# Reading a nanobody interface one substitution at a time

A surface that mixes oily and polar side chains poses two chemical problems. A binder must cover the nonpolar groups without crowding them, and it must offer partners to any polar groups it cuts off from water. This site on a stress-response A/B barrel domain-containing protein had both kinds, spread across helices and strands.

Target sequence: MSTQTKEWILHSVIFTLKHEQGSAEEAQFLADGERILTSIPTVTNFQVYKQVSAKNNYRHGFAMEFANQADYDAYNEHPLHVQFVNERWALEVEAFLEIDYAK

Starting binder, a 123-residue nanobody (VHH): DVQLVESGGGLVQPGGSLRLSCVASGFAFLLYKMGWVRQAPGKGLEWVSDIDHDGDADYADSVKGRFAISRDNAKNTLYLQMNRLKPEDTAVYYCARHSTLAREATLSSIDIAGQGTQVTVSS

Computed backbone of the complex, before any changes:
């Protein structure tokens, strides 16, 4: 009997942008990220968060879920994800930390 | 498709220097830990160095203090500056991408490597 349960993954990233806090550019990045990343078929339950703990300096969070590793790999390789990372993330994100969860 | 293209190898005398480059395409380069591995004639692969997206680097003891890894995320390019080269550094050097699933960068975490560039250190 196999009990390797899940393959479900919660992918989360906390980050800080190079844009000034409260700027139009900040708002546009967050909106573009949500629009682009939710268009990718394997992404579910996408969330945009404010990071509010005083114990670190990150400002924002994205979180999303994948049904299994294959869906996560498809997201990582998806042309829209690759384009967003290379054209937006690489230029506009100052620092980030990825925290992925499984059950 | 994913590509890693190395360049900068060559023939150099002991004590000399070379700078290797690796241009990446087809994937989100900045999100991956990248590294260099090498294969000396008649030997297996040896891990040389790796670097996280923010520039945090680690080195094999045999090259520590002589080699410096770096990356330019805006240009999707990985570098290896090799100084004070020794004959035992003679090898084919491969640019390597580590899987995002691996907690530590090891030879087993490499999921893509380039075709390699030859470095020969000889009198």
């Amino acid at each position: 009997m196999s009990t390797q349960t899940k393959e479900w993954i919660l992918h989360s990233v906390i980050f800080t942008l190079k844009h000034e806090q409260g700027s139009a550019e900040e708002a546009q990045f967050l909106a573009d990220g949500e629009r682009i990343l939710t268009s990718i078929p394997t992404v579910t339950n996408f969330q945009v968060y404010k990071q509010v703990s005083a114990k670190n300096n990150y400002r924002h969070g994205f979180a999303m879920e994948f049904a299994n590793q294959a869906d996560y790999d498809a997201y990582n390789e998806h042309p829209l994800h690759v384009q967003f990372v290379n054209e937006r993330w690489a230029l506009e994100v100052e620092a980030f930390l990825e925290i992925d969860y499984a059950k | 498709d994913v590509q890693l293209v190395e360049s900068g190898g060559g023939l150099v005398q002991p004590g000399g220097s070379l700078r290797l480059s690796c241009v990446a395409s087809g994937f989100a380069f900045l999100l991956y830990k990248m590294g260099w591995v090498r294969q000396a004639p008649g030997k297996g692969l040896e891990w040389v160095s790796d670097i996280d997206h923010d520039g945090d680097a680690d080195y094999a003891d045999s090259v520590k203090g002589r080699f410096a890894i770096s990356r330019d995320n805006a240009k999707n390019t990985l570098y290896l500056q090799m100084n004070r080269l020794k004959p035992e550094d003679t090898a084919v050097y491969y640019c390597a991408r580590h899987s995002t699933l691996a907690r530590e960068a090891t030879l087993s975490s490499i999921d893509i490597a380039g075709q390699g560039t030859q470095v020969t250190v000889s009198s």

Numbering runs sequentially along each chain and follows no antibody scheme. Every structure and binding outcome here was computed, and none was measured.

In the starting model, binder residues A28, L30, L31 and H53 lay against a hydrophobic patch formed by target V85, W89, A90 and F96. The backbone of binder F27 hydrogen-bonded to target N86, and binder L101 rested on target Q69. Each design was compared with the parent sequence, meaning the best one up to that point.

## Design 1: L to Y at position 101

Predicted binding after L to Y at position 101 was better than that of the parent sequence. Leucine had only leaned against target Q69. Tyrosine kept that contact and added hydrogen bonds to target Q69 and D73, suggesting that its hydroxyl suited this polar stretch of helix. The substitution was carried forward.

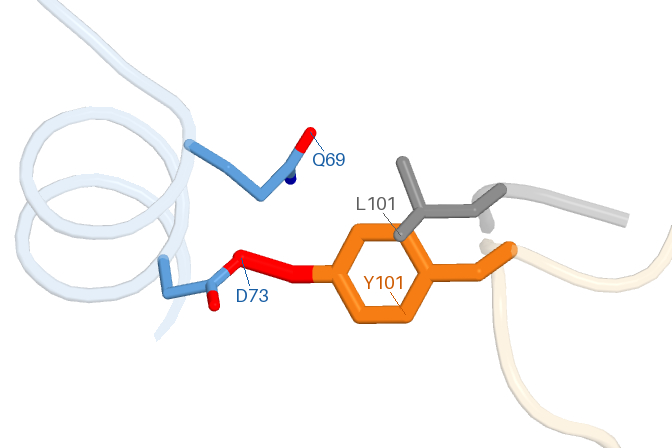
L to Y at position 101 beside target Q69 and D73, with the old side chain gray, the new one orange and target residues blue. These views use one predicted model apiece and draw its polar contacts as dashes; the description keeps to bonds found in a majority of the models.

## Design 2: L to Y at position 30

Engineered into the parent sequence, L to Y at position 30 greatly loosened predicted binding. Leucine had nestled against target W89, A90 and F96, whereas the variant could not be placed with confidence. The larger ring may not have fitted, and L30 stayed.

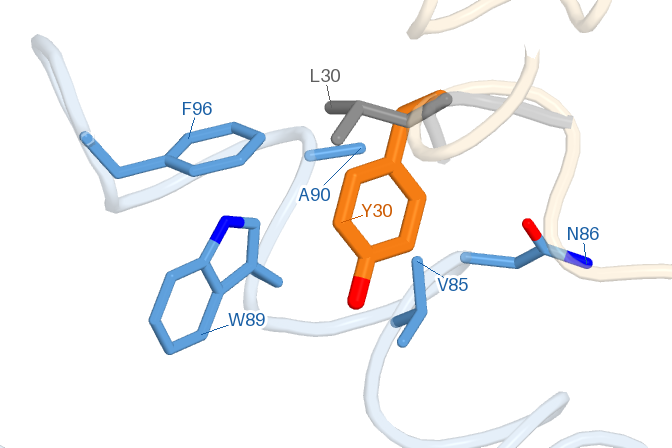
L to Y at position 30, overlaid on the parent's pose near target V85, N86, W89, A90 and F96.

## Design 3: H to L at position 53

Had H to L at position 53 been adopted, the target was predicted to be held far more weakly. Histidine had lain against target F96, and with leucine no reliable binding arrangement emerged. Hydrophobicity alone apparently could not replace the flat, polar ring.

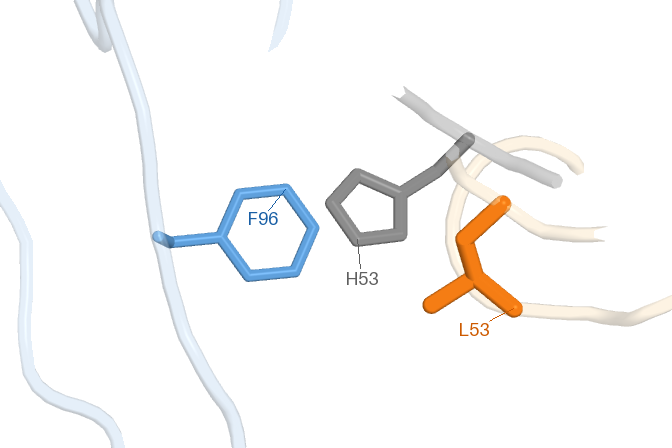
H to L at position 53 beside target F96.

## Design 4: Y to P at position 101

After Y to P at position 101, computed binding was worse than the parent's. Proline made no lasting target contact, giving up the hydrogen bonds to target Q69 and D73. That loss probably outweighed a contact gained between binder L30 and target V85. Y101 was retained.

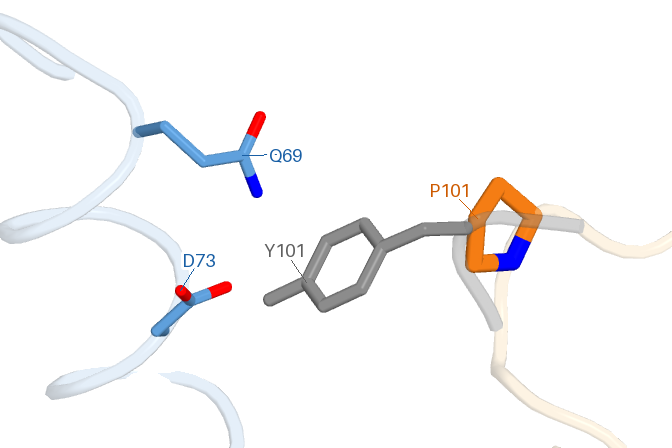
Y to P at position 101 beside target Q69 and D73.

## Design 5: A to M at position 28

Introducing A to M at position 28 sharply weakened predicted binding. Alanine's methyl group had sat against target V85, but the variant had no dependable placement. There may have been too little room beside the helix for a long side chain. A28 stayed.

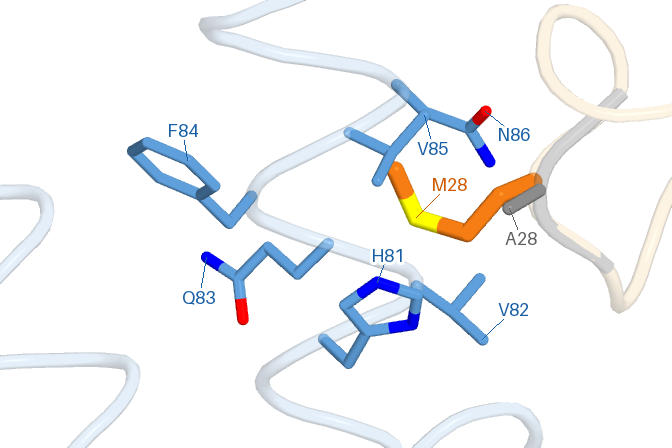
A to M at position 28, overlaid on the parent's pose beside target H81 through N86.

## Design 6: F to H at position 27

With F to H at position 27, the binder was expected to hold the target more weakly. Both residues hydrogen-bonded to target N86 through the backbone, so the contacts did not explain the decline. Phenylalanine, which was kept, may have helped support the binder's own loop.

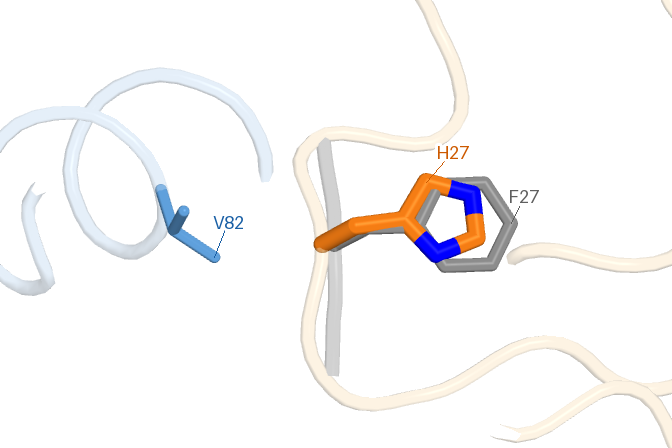
F to H at position 27 near target V82.

## Design 7: L to K at position 30

Modelled binding after L to K at position 30 was far worse than the parent's. Leucine's fit against target W89, A90 and F96 gave way to an uncertain pose. Burying a charge among nonpolar groups is costly, which plausibly counted against lysine. The parent was unchanged.

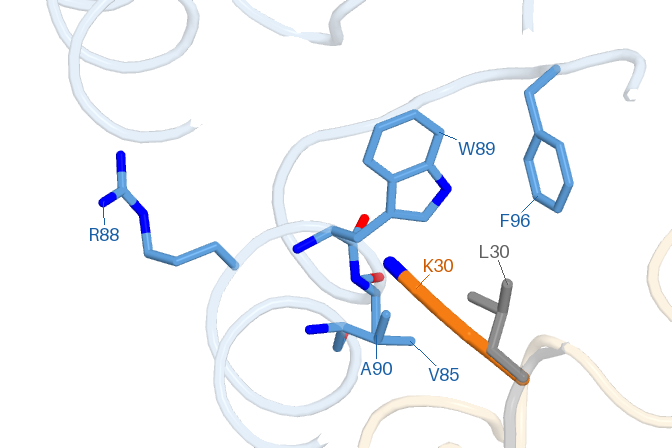
L to K at position 30, overlaid on the parent's pose near target V85, R88, W89, A90 and F96.

## Design 8: A to V at position 28

Built into the parent sequence, A to V at position 28 severely loosened predicted binding. Alanine had touched target V85, while the valine variant could not be positioned reliably. Together with the methionine result, this suggested a space too tight even for modest growth. Alanine remained.

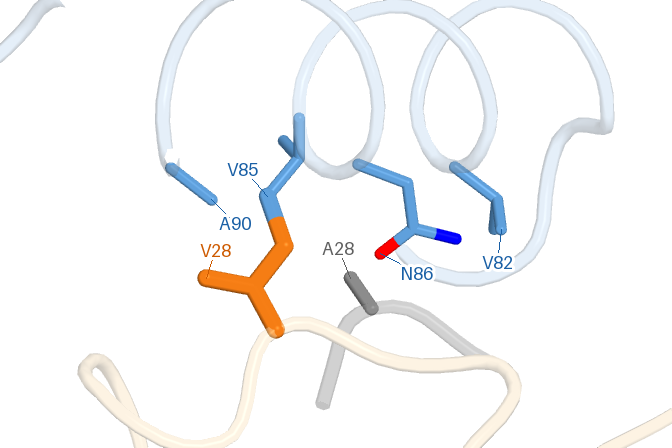
A to V at position 28 near target V82, V85, N86 and A90.

## Design 9: T to R at position 100

With T to R at position 100, the target was predicted to be held more tightly. Threonine had made no consistent contact, but arginine formed a hydrogen bond to target N76 and a salt bridge with target E98. Its reach and positive charge likely explained the gain, and R100 joined Y101 in the parent sequence.

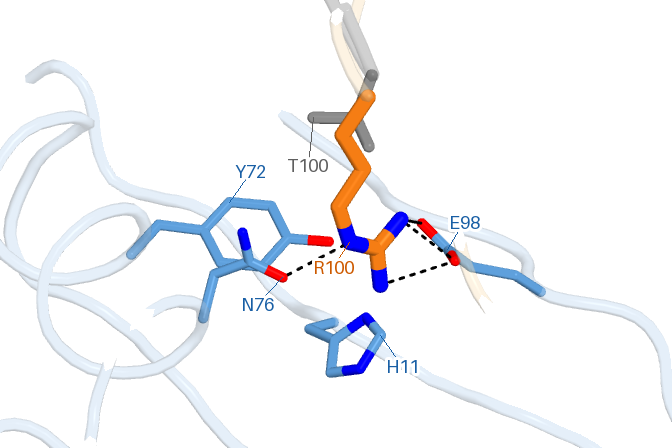
T to R at position 100 among target H11, Y72, N76 and E98.

## Design 10: Y to F at position 32

Predicted binding after Y to F at position 32 fell below the parent's. Tyrosine had hydrogen-bonded to target N76, and phenylalanine, lacking the hydroxyl, made no stable contact. Binder Y101 picked up a hydrogen bond to N76, apparently without making up the loss. Y32 was kept.

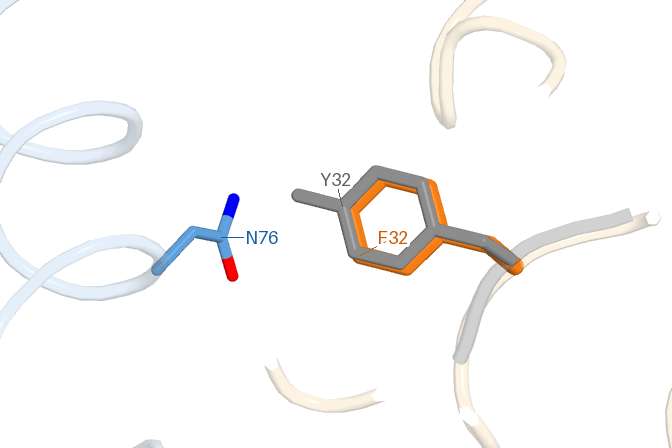
Y to F at position 32 beside target N76.

## Design 11: L to Q at position 30

Placing L to Q at position 30 in the parent greatly weakened computed binding. No trustworthy pose replaced the one in which leucine met target W89, A90 and F96. Glutamine is uncharged and close to leucine in size, so polarity itself seemed unwelcome here. It was not carried forward.

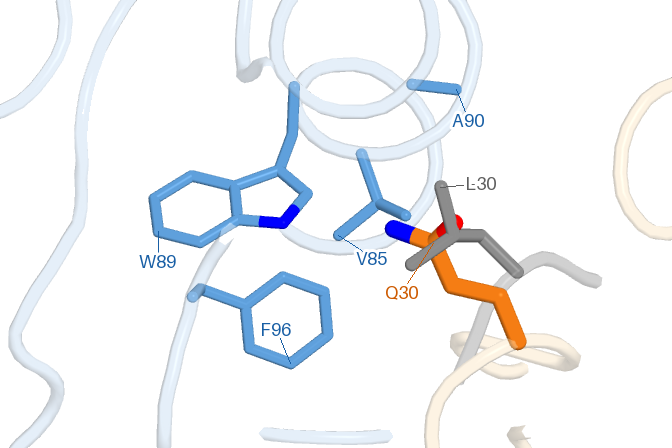
L to Q at position 30 near target V85, W89, A90 and F96.

## Design 12: L to Y at position 30, alongside R100

With L to Y at position 30, now in a parent carrying R100, the expected hold on the target was again far weaker. As before, leucine's hydrophobic contacts gave way to an unresolved placement. The added arginine evidently could not compensate, and the parent stood.

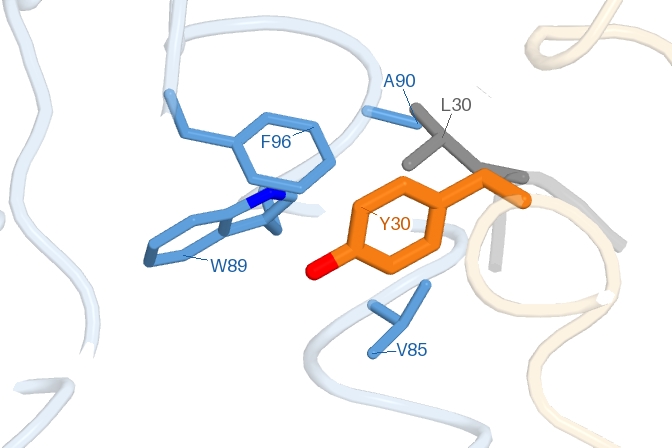
L to Y at position 30 near target V85, W89, A90 and F96.

## Design 13: L to I at position 30

Predicted binding after L to I at position 30 was better than the parent's. Isoleucine kept leucine's contacts with target A90 and F96 but lost the one with W89, so the contacts alone did not explain the gain. Branching nearer the backbone may have improved the fit while preserving size and hydrophobicity. I30 entered the parent sequence.

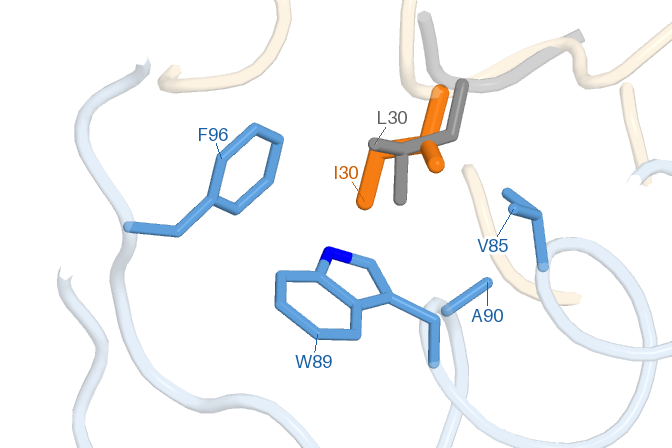
L to I at position 30 near target V85, W89, A90 and F96.

## Design 14: H to Q at position 53

Engineered into this parent, H to Q at position 53 drastically loosened modelled binding. Histidine had both pressed against target F96 and hydrogen-bonded to its backbone, while glutamine made no persistent contact. Binder I30 also traded target F96 for V85, and binder F29 lost its backbone hydrogen bond to target N86. Since leucine had also fared badly, the position seemed to need ring shape and polarity together. H53 stayed.

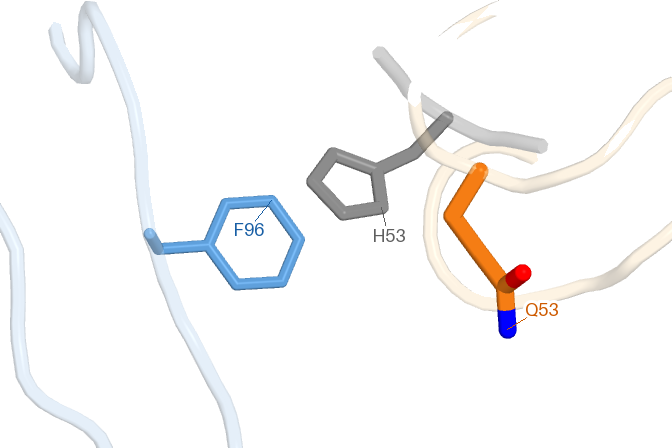
H to Q at position 53 beside target F96.

## Design 15: Y to L at position 101

Had Y to L at position 101 been adopted, the predicted grip on the target would have weakened. In this parent, tyrosine lay against target Y72 and hydrogen-bonded to target D73, whereas leucine only grazed target Q69. Losing those contacts was the likely cost, consistent with the first design.

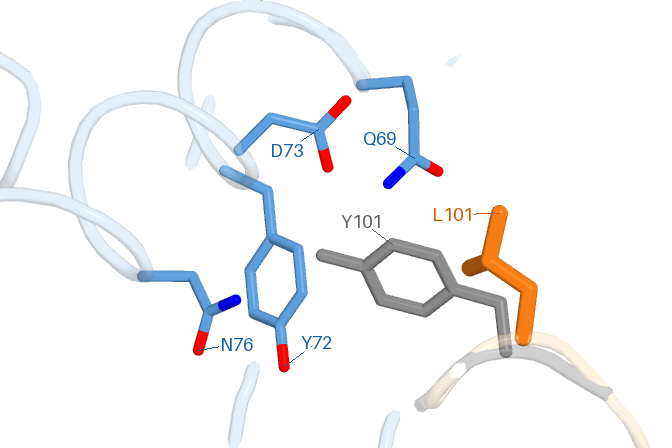
Y to L at position 101 near target Q69, Y72, D73 and N76.

## Design 16: G to Y at position 26

Predicted binding after G to Y at position 26 was roughly on par with the parent's. Both residues merely brushed target V82, suggesting that the added ring found little to engage. Glycine was retained.

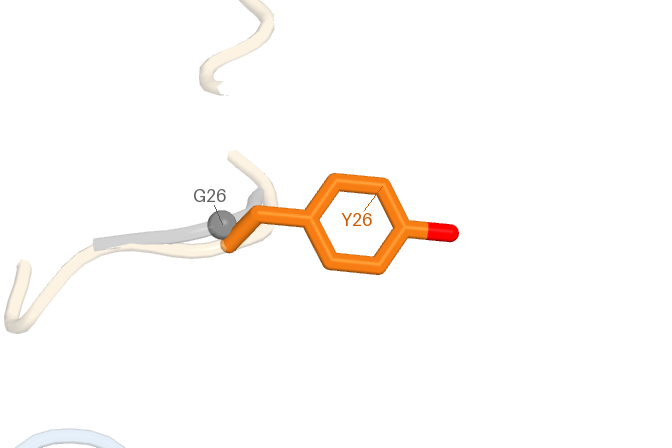
G to Y at position 26, with no target residue close enough to be drawn.

## What the target asked of a binder

The best sequence overall was design 13, which combined I30, R100 and Y101. It had a confidently modelled interface and was predicted to bind far better than the start.

Final sequence: DVQLVESGGGLVQPGGSLRLSCVASGFAFILYKMGWVRQAPGKGLEWVSDIDHDGDADYADSVKGRFAISRDNAKNTLYLQMNRLKPEDTAVYYCARHSRYAREATLSSIDIAGQGTQVTVSS

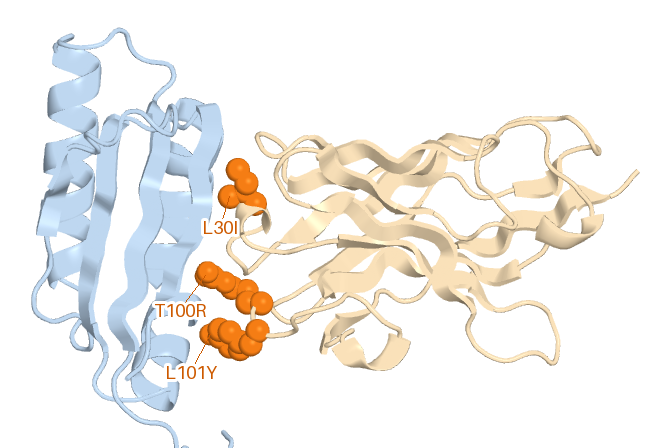
The final complex, with the target pale blue, the binder pale orange and side chains that differ from the start as orange spheres.

At the hydrophobic patch, the predictions favored a small alanine at binder position 28 against target V85, and a medium aliphatic residue at 30, preferably isoleucine, against target A90 and F96. Histidine was preferred at 53, where it offered target F96 both a ring and a hydrogen bond. Binder L31, never varied, covered target V85 and F96, while the backbones of binder F27 and F29 engaged target N86.

On the polar side, the predictions favored side chains able to reach a partner: tyrosine at 32 for target N76, arginine at 100 for target N76 and E98, and tyrosine at 101 for target Y72 and D73. They disfavored extra bulk at 28, aromatic, charged or polar residues at 30, histidine at 27, leucine or glutamine at 53, and the loss of either of those tyrosines.